The target is a zinc-ribbon domain-containing protein from Pseudomonas protegens, or possibly one domain of it. Its binding site combines helical surfaces with neighbouring loops. The binder is an antibody Fv, numbered sequentially along each chain.

Target sequence: MRSNIKAMKNMARARGGDCLSKEYVDSATKLQWQCSIGHTWYAIPHSITQGRWCPECSFLAKCRNEQKRRRYL

Starting binder: VH: EVQLLESGPGLVKPSQTLSLTCTVSGGSISSRYIRWSWIRQHPGKGLEWIGYILFLILTYYNPSLKSRVAMSVDTSKNQFSLTLSSVTAADTAVYYCARLGRFNTRFNIWGQGTLVTVSS VL: DIQMTQSPSSLSASVGDRVTIACRASQSIHKQLNWYQQKPGKAPKLLIYAADELQSGVPSRFSGSGSGTDFTLTISSVRPEDFATYFCQQSFNVPFTFGQGTKVDIK

Modelled complex:
Amino acid sequence: MRSNIKAMKNMARARGGDCLSKEYVDSATKLQWQCSIGHTWYAIPHSITQGRWCPECSFLAKCRNEQKRRRYL
Amino acid sequence: EVQLLESGPGLVKPSQTLSLTCTVSGGSISSRYIRWSWIRQHPGKGLEWIGYILFLILTYYNPSLKSRVAMSVDTSKNQFSLTLSSVTAADTAVYYCARLGRFNTRFNIWGQGTLVTVSS
Amino acid sequence: DIQMTQSPSSLSASVGDRVTIACRASQSIHKQLNWYQQKPGKAPKLLIYAADELQSGVPSRFSGSGSGTDFTLTISSVRPEDFATYFCQQSFNVPFTFGQGTKVDIK
Repeated sequence: MRSNIKAMKNMARARGGDCLSKEYVDSATKLQWQCSIGHTWYAIPHSITQGRWCPECSFLAKCRNEQKRRRYL
Repeated sequence: EVQLLESGPGLVKPSQTLSLTCTVSGGSISSRYIRWSWIRQHPGKGLEWIGYILFLILTYYNPSLKSRVAMSVDTSKNQFSLTLSSVTAADTAVYYCARLGRFNTRFNIWGQGTLVTVSS
Repeated sequence: DIQMTQSPSSLSASVGDRVTIACRASQSIHKQLNWYQQKPGKAPKLLIYAADELQSGVPSRFSGSGSGTDFTLTISSVRPEDFATYFCQQSFNVPFTFGQGTKVDIK
């Protein structure tokens, strides 16, 4: 995958968020991400590319869905 | 059950501005999680995503249209709108409004579509 | 932009046939791939999201598979109401892009 900071922003925007970092280094150097409701976190691009997203939204989805109901569905 | 309905003129002259409105019923347009989108389908061709608006926070448009397109929300009427300036015959299409799902990004609800013809 | 290419462009099938439609992305989109059905004069209807997740209310004869660049929609036993055009769509990057469609006709 040919990556740069614009590609990271486009990937985040597909999920309604953004990438707040200014420079992309490689898939293992953490960037700052923002979800659609404003949570921010740091994660490596590889993890985001594999489908990880906002940990706070993931935690809230589990709590709301009780015991492993659909968390992103 | 959320339903979407497109409205607007079916015929627009070249160089003018196309304006469409999507009325949302059975749900609120004011959700912070929900992205509202426009998609068009050219005659005999595939689908083209136009953009989305995340309620009052963020818009993102297809770069192919970026300088000509704008989207907005009217919460009092529970509507979101599309304008496309400087239209040509290439903008003739069926225009759909659609809702993106909260998580796994997908267009899970569509309006019925409205044909807009750009002709003299 | 990520190009989505479907094959075949059209096919004919008899009721009861197994139908397979392919979709290829110009770069890896992991499992961020959706499938839609469209009948003439109607809006597209979501069938499959995340490559292999069945949308609520969609019959189980529809299934999706794949990851990376190569994806498949399968109808295990086609019914009369399944004669339609099918589109894939990537949700990995903006702009969202669609395949050109596959028309499934009565043989």

All structures and binding effects here come from computation, not laboratory measurement. Binder residues are marked heavy or light; unmarked residues belong to the target. Each mutant is built on, and compared with, the incumbent, the best design so far.

Is it worth changing heavy threonine 105 to proline and light glutamine 32 to leucine? Not for binding; no change is expected, so the starting design stays. Heavy Pro105 trades threonine's hydrogen bond to the Ala14 backbone for packing against Arg15, which light Leu32 only grazes. New hydrogen bonds elsewhere bring no evident advantage.

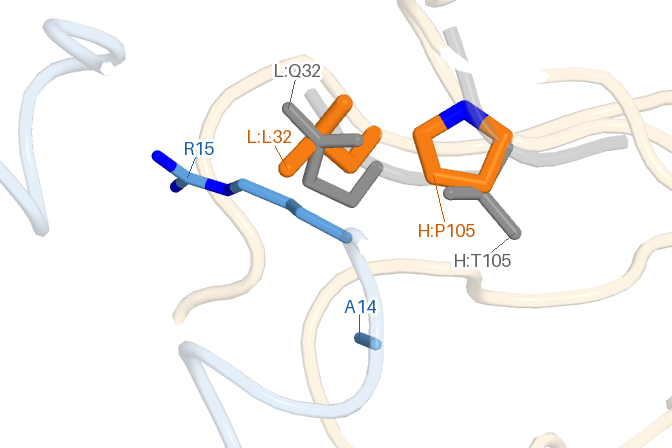
Heavy threonine 105 to proline and light glutamine 32 to leucine beside Ala14 and Arg15, with old side chains gray, new ones orange and target residues blue. The close-ups each come from a single predicted structure, whose polar contacts are dashed; a bond that most other predictions lack is treated as absent in the text.

After heavy phenylalanine 103 to leucine and light lysine 31 to arginine, how well does the antibody bind? Probably far less well, by prediction. Heavy Phe103 rests against Tyr72 in the incumbent, while light Lys31 has no steady partner. The mutant cannot be placed reliably, leaving the cause open.

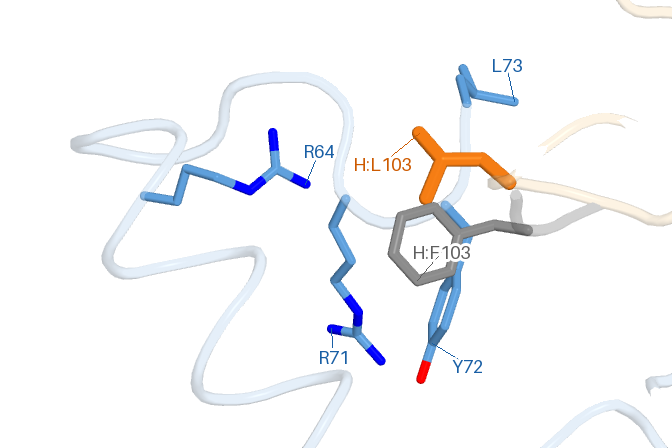
Heavy phenylalanine 103 to leucine, overlaid on the earlier pose near Arg64 and Tyr72.

Do heavy tyrosine 33 to glycine and heavy threonine 105 to proline leave affinity unchanged? No, predicted affinity rises, and both replacements are kept. Heavy Gly33 gives up the ring's packing on Ile37, heavy Pro105 packs against Ala14 instead of hydrogen bonding to it, and heavy Arg35 adds a bond to the Arg13 backbone. Removing bulk may let the loops settle, though neither replacement is tested alone.

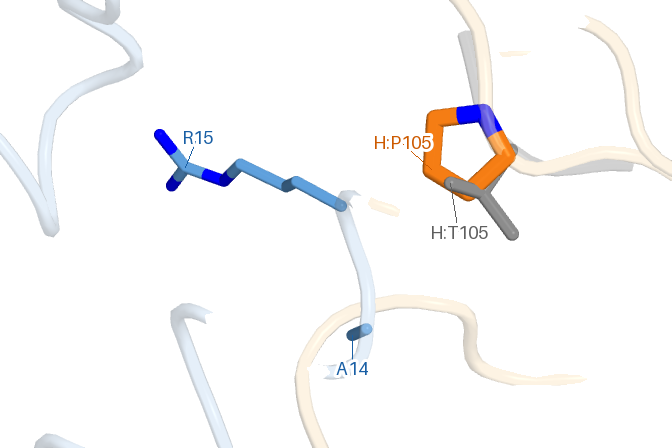
Heavy threonine 105 to proline beside Ala14 and Arg15.

Are heavy arginine 102 to asparagine and heavy phenylalanine 103 to leucine worthwhile? Probably, yes: a binding gain is predicted, and this becomes the incumbent. Heavy Asn102 hydrogen bonds to Ser36, which arginine only brushed. Heavy Phe103, lately against Cys57, gives way to a leucine on Trp53, a good hydrophobic match. Leucine's earlier setback therefore seems to depend on context.

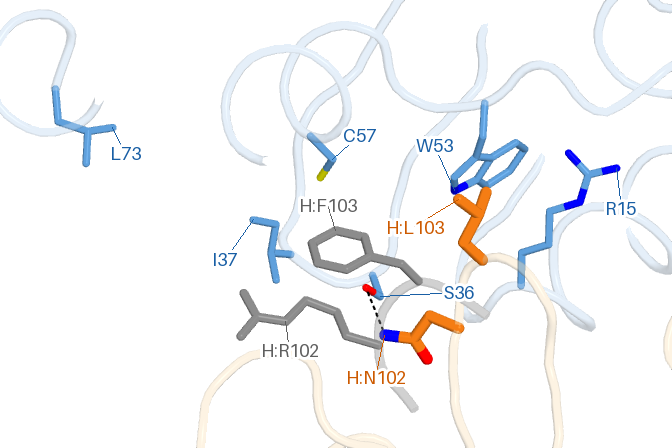
Heavy arginine 102 to asparagine and heavy phenylalanine 103 to leucine near Ser36, Trp53 and Cys57.

How does binding fare after light glutamine 32 to leucine and light valine 94 to proline? It is predicted to be much weaker, and no dependable pose emerges. Light Val94 normally packs against Asn10, Arg13 and Ala14 and forms a backbone-to-backbone hydrogen bond with Asn10. Proline, rigid and lacking an amide hydrogen, could disrupt that arrangement. Light Leu32, tolerated earlier, is the lesser suspect.

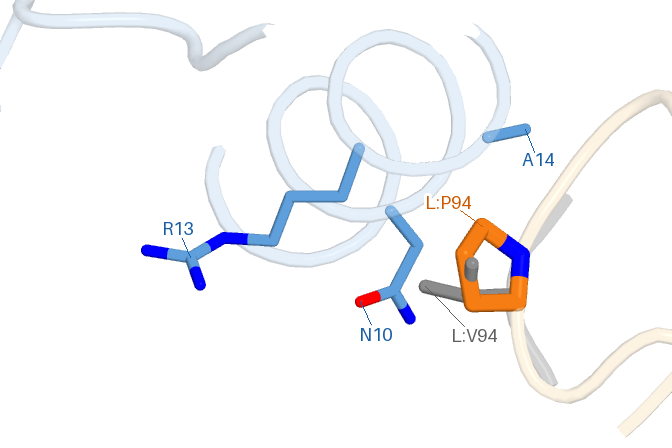
Light valine 94 to proline, overlaid on the earlier pose beside Asn10, Arg13 and Ala14.

Does affinity hold with heavy proline 105 to threonine and light histidine 30 to arginine? No, predicted affinity drops. Heavy Thr105 regains its bond to Ala14, and light Arg30 bonds to the Gln50 backbone where histidine made only slight contact. But the proline's packing goes, as does that of heavy Leu103 on Trp53 and light Phe92 on Thr49. The added bonds apparently cannot compensate.

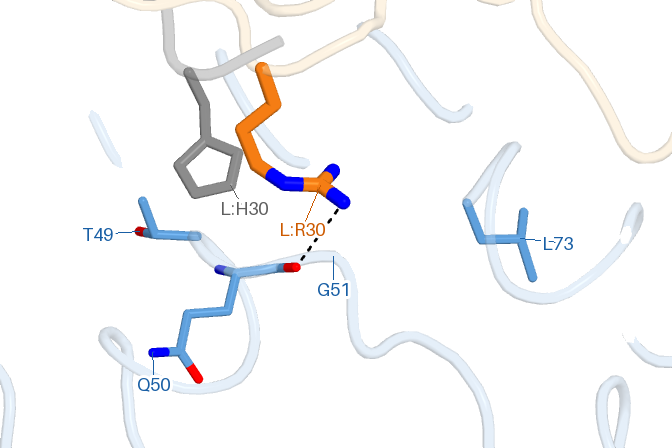
Light histidine 30 to arginine beside Thr49, Gln50 and Gly51.

Would heavy leucine 54 to phenylalanine and light glutamine 32 to leucine pay off? Probably not; binding is predicted to fall sharply. Heavy Phe54 meets Ser36 as leucine did, and light Leu32 skims Arg15, but heavy Arg32 loses its hydrogen bond to the Ile37 backbone. The larger ring may crowd this target loop.

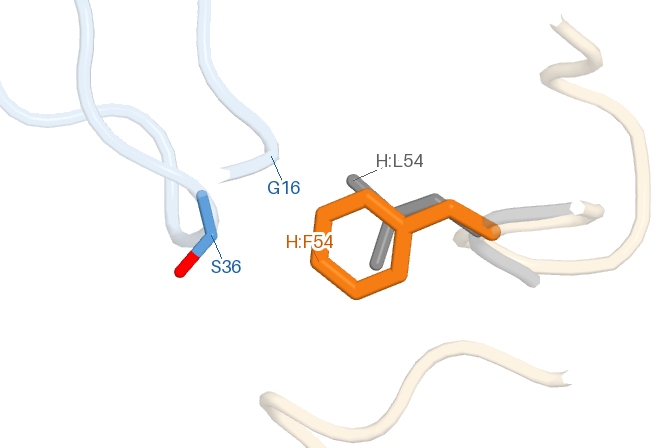
Heavy leucine 54 to phenylalanine near Gly16 and Ser36.

What becomes of binding after heavy tyrosine 60 to histidine and light phenylalanine 96 to asparagine? A steep decline is predicted, with the mutant's placement uncertain. The original rings cover Arg13 and Ala14 respectively. Smaller, more polar side chains plausibly cover this helix poorly, but their effects cannot be separated.

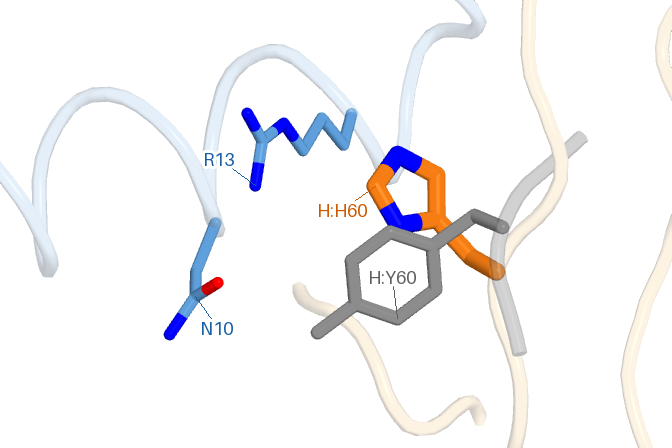
Heavy tyrosine 60 to histidine near Asn10 and Arg13.

Do heavy leucine 54 to proline and heavy tyrosine 60 to alanine leave affinity intact? Yes, predicted affinity is about the same, and the incumbent stays. Their contacts with Ser36 and Arg13 vanish, as does the heavy Arg32 bond to Ile37. However, heavy Ile57 now meets Ser36 and heavy Leu58 meets Asp18, suggesting that this binder loop can compensate by repacking.

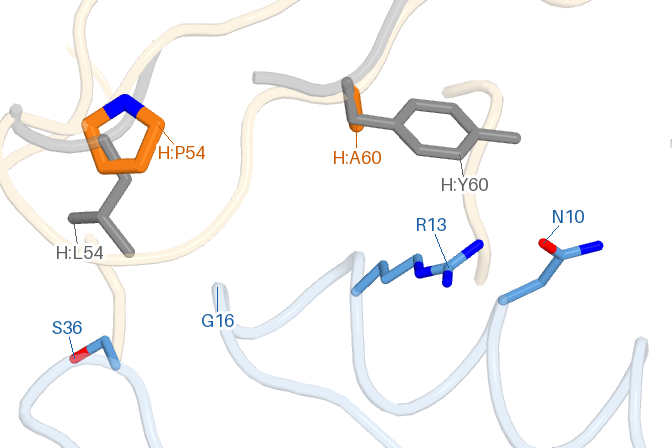
Heavy leucine 54 to proline and heavy tyrosine 60 to alanine near Arg13 and Ser36.

Is there value in heavy asparagine 102 to serine with light asparagine 93 to threonine? Probably, yes. Stronger binding is predicted, and both are carried forward. Heavy Ser102 gives up the hydrogen bond to Ser36, and light Thr93 only brushes Asn10, where asparagine packed. These contacts do not explain the gain.

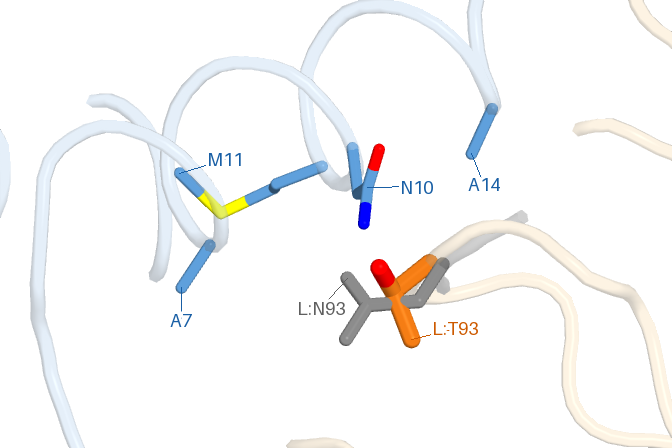
Light asparagine 93 to threonine near Asn10, Met11 and Ala14.

After heavy tyrosine 60 to aspartate and light phenylalanine 92 to lysine, how well does it bind? Far less well, the prediction suggests, with no trustworthy pose. Aspartate might seem a natural partner for Arg13, which heavy Tyr60 covers. However, light Phe92 lies against Met11 and Thr49, a largely nonpolar patch that a charged lysine probably suits badly.

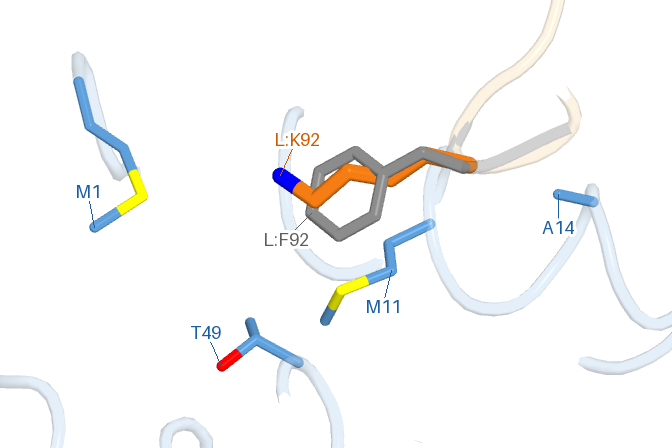
Light phenylalanine 92 to lysine, overlaid on the earlier pose near Met11 and Thr49.

Is affinity preserved with heavy leucine 58 to alanine and light phenylalanine 92 to lysine? No, a large drop is predicted, again without a credible pose. Heavy Leu58 only grazes Gly16, so the shared lysine, displacing the ring from Met11 and Thr49, is the likelier cause.

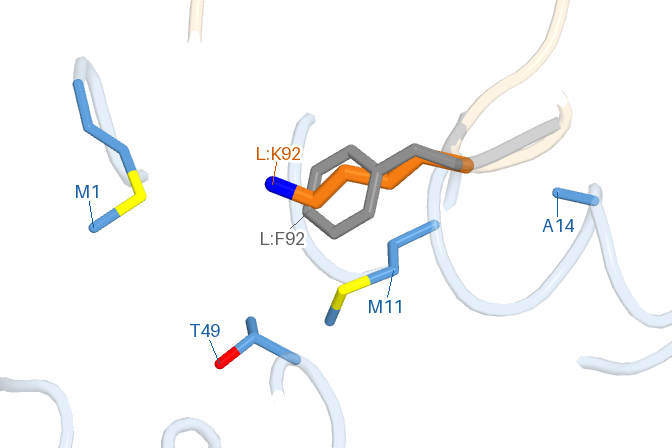
Light phenylalanine 92 to lysine, superimposed on the earlier pose beside Met11, Ala14 and Thr49.

Are heavy isoleucine 57 to arginine and heavy serine 102 to arginine worth making? Not for binding; little change is expected, and neither is kept. Heavy Arg57 turns a glancing contact into hydrogen bonds with Gln34 and the Ser36 backbone. Heavy Arg102 remains marginal, and heavy Leu103 leaves Trp53. Gains and losses may cancel.

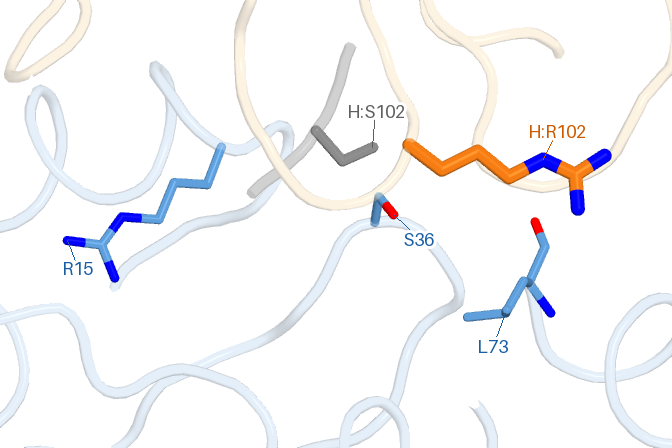
Heavy serine 102 to arginine near Arg15, Ser36 and Leu73.

How strong is binding after heavy arginine 35 to histidine and heavy proline 105 to threonine? Probably weaker than before, as modelled. Heavy Arg35 reaches the backbones of both Arg13 and Ala14; the shorter histidine only packs against Gly16. Heavy Thr105 bonds to Ala14, but, as in the previous return to threonine, heavy Leu103 loses Trp53. Either replacement could contribute.

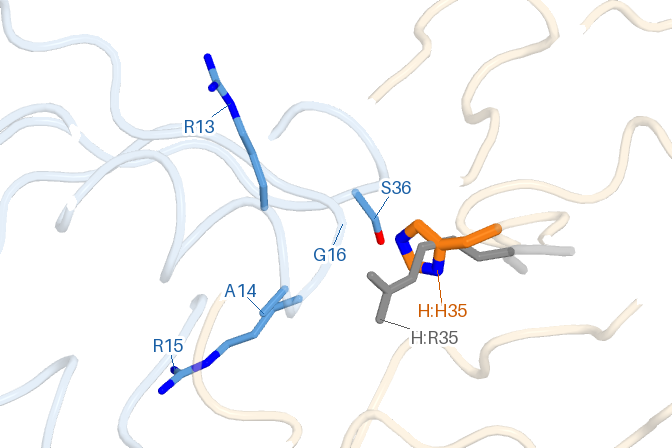
Heavy arginine 35 to histidine beside Arg13, Ala14, Arg15 and Gly16.

Do heavy glycine 33 to phenylalanine and light serine 91 to arginine leave affinity as it is? No, predicted affinity falls greatly. Heavy Phe33 gains packing on Ile37, while light Arg91, like serine, hardly reaches Ala14. The binder shifts, pulling heavy Arg32 off Ile37 and costing heavy Tyr52 its packing on Arg13. Added bulk at either position may be responsible.

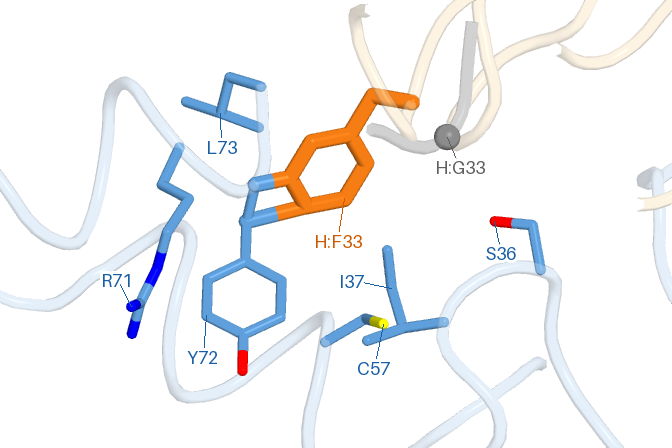
Heavy glycine 33 to phenylalanine near Ser36, Ile37 and Tyr72.

Would light histidine 30 to serine and light phenylalanine 92 to threonine be worthwhile? Probably not; weaker binding is predicted. In the incumbent, light His30 packs on Thr49 and hydrogen bonds to Gln50, while light Phe92 covers Met11 and Thr49. Both replacements seem too short to do those jobs, and new packing by heavy Leu54 and heavy Phe55 apparently falls short of compensating.

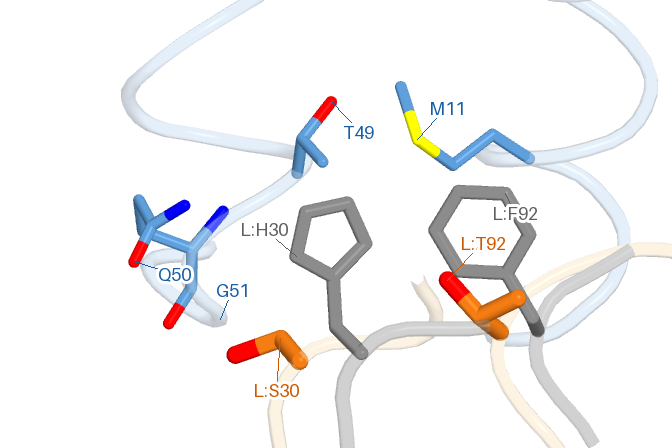
Light histidine 30 to serine and light phenylalanine 92 to threonine near Met11, Thr49 and Gln50.

After light histidine 30 to tyrosine and light threonine 93 to asparagine, how well does the antibody bind? Probably less well, by prediction. Light Tyr30 packs against Thr49 and Gln50 but lacks histidine's hydrogen bond. Light Asn93 packs more closely than threonine and bonds to the Met11 backbone, yet heavy Arg32 loses its bond to Ile37. The local gains seem not to cover the losses.

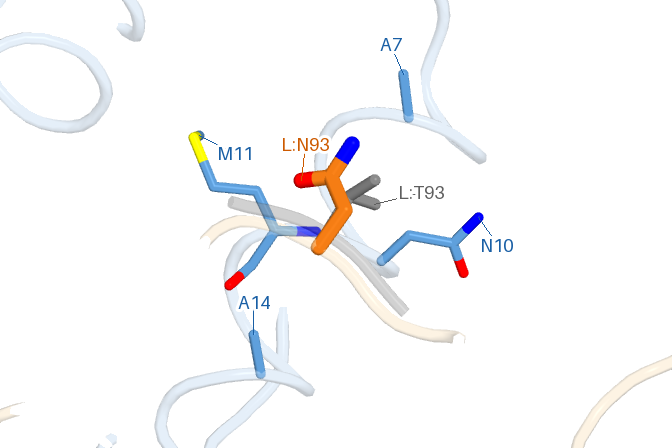
Light threonine 93 to asparagine near Asn10, Met11 and Ala14.

The best design overall carries heavy Gly33, heavy Ser102, heavy Leu103, heavy Pro105 and light Thr93. It is predicted to bind far better than the starting antibody, with a confidently modelled interface.

Final binder: VH: EVQLLESGPGLVKPSQTLSLTCTVSGGSISSRGIRWSWIRQHPGKGLEWIGYILFLILTYYNPSLKSRVAMSVDTSKNQFSLTLSSVTAADTAVYYCARLGSLNPRFNIWGQGTLVTVSS VL: DIQMTQSPSSLSASVGDRVTIACRASQSIHKQLNWYQQKPGKAPKLLIYAADELQSGVPSRFSGSGSGTDFTLTISSVRPEDFATYFCQQSFTVPFTFGQGTKVDIK

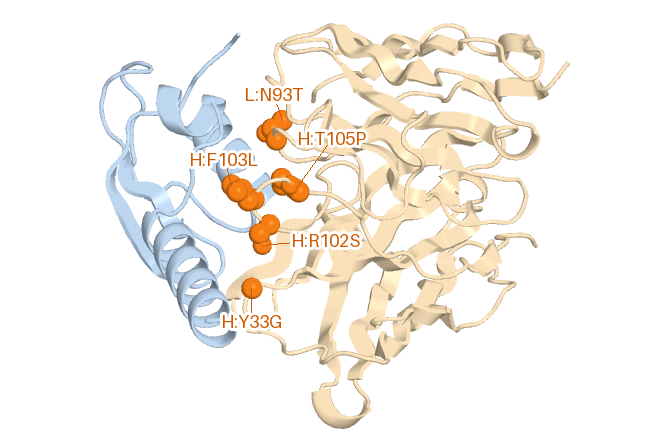
The whole final complex, with the target pale blue, the binder pale orange and side chains that differ from the start as orange spheres.

The predictions favor a binder that covers the helix around Asn10 to Arg15 and hydrogen bonds to exposed target backbone. Long donors do the bonding, heavy Arg35 at Arg13 and Ala14 and heavy Arg32 at Ile37, helped by heavy Tyr52 at Arg13 and the backbone of light Val94 at Asn10. Nonpolar side chains supply the cover: light Phe92 on Met11 and Thr49, light Phe96 on Ala14, heavy Pro105 on Ala14 and Arg15, and heavy Leu103 on Trp53. Light His30 offers both packing and a polar bond at Thr49 and Gln50, while heavy Leu54 and heavy Tyr60 appear more negotiable.

With the caution that every replacement came paired, the predictions also favor compact residues at heavy 33, heavy 102 and light 93. They argue against lysine at light 92, proline at light 94, shortening heavy Arg35, and added bulk at heavy 33, heavy 54 or light 91. An extra hydrogen bond seems to offer little when it costs established packing elsewhere.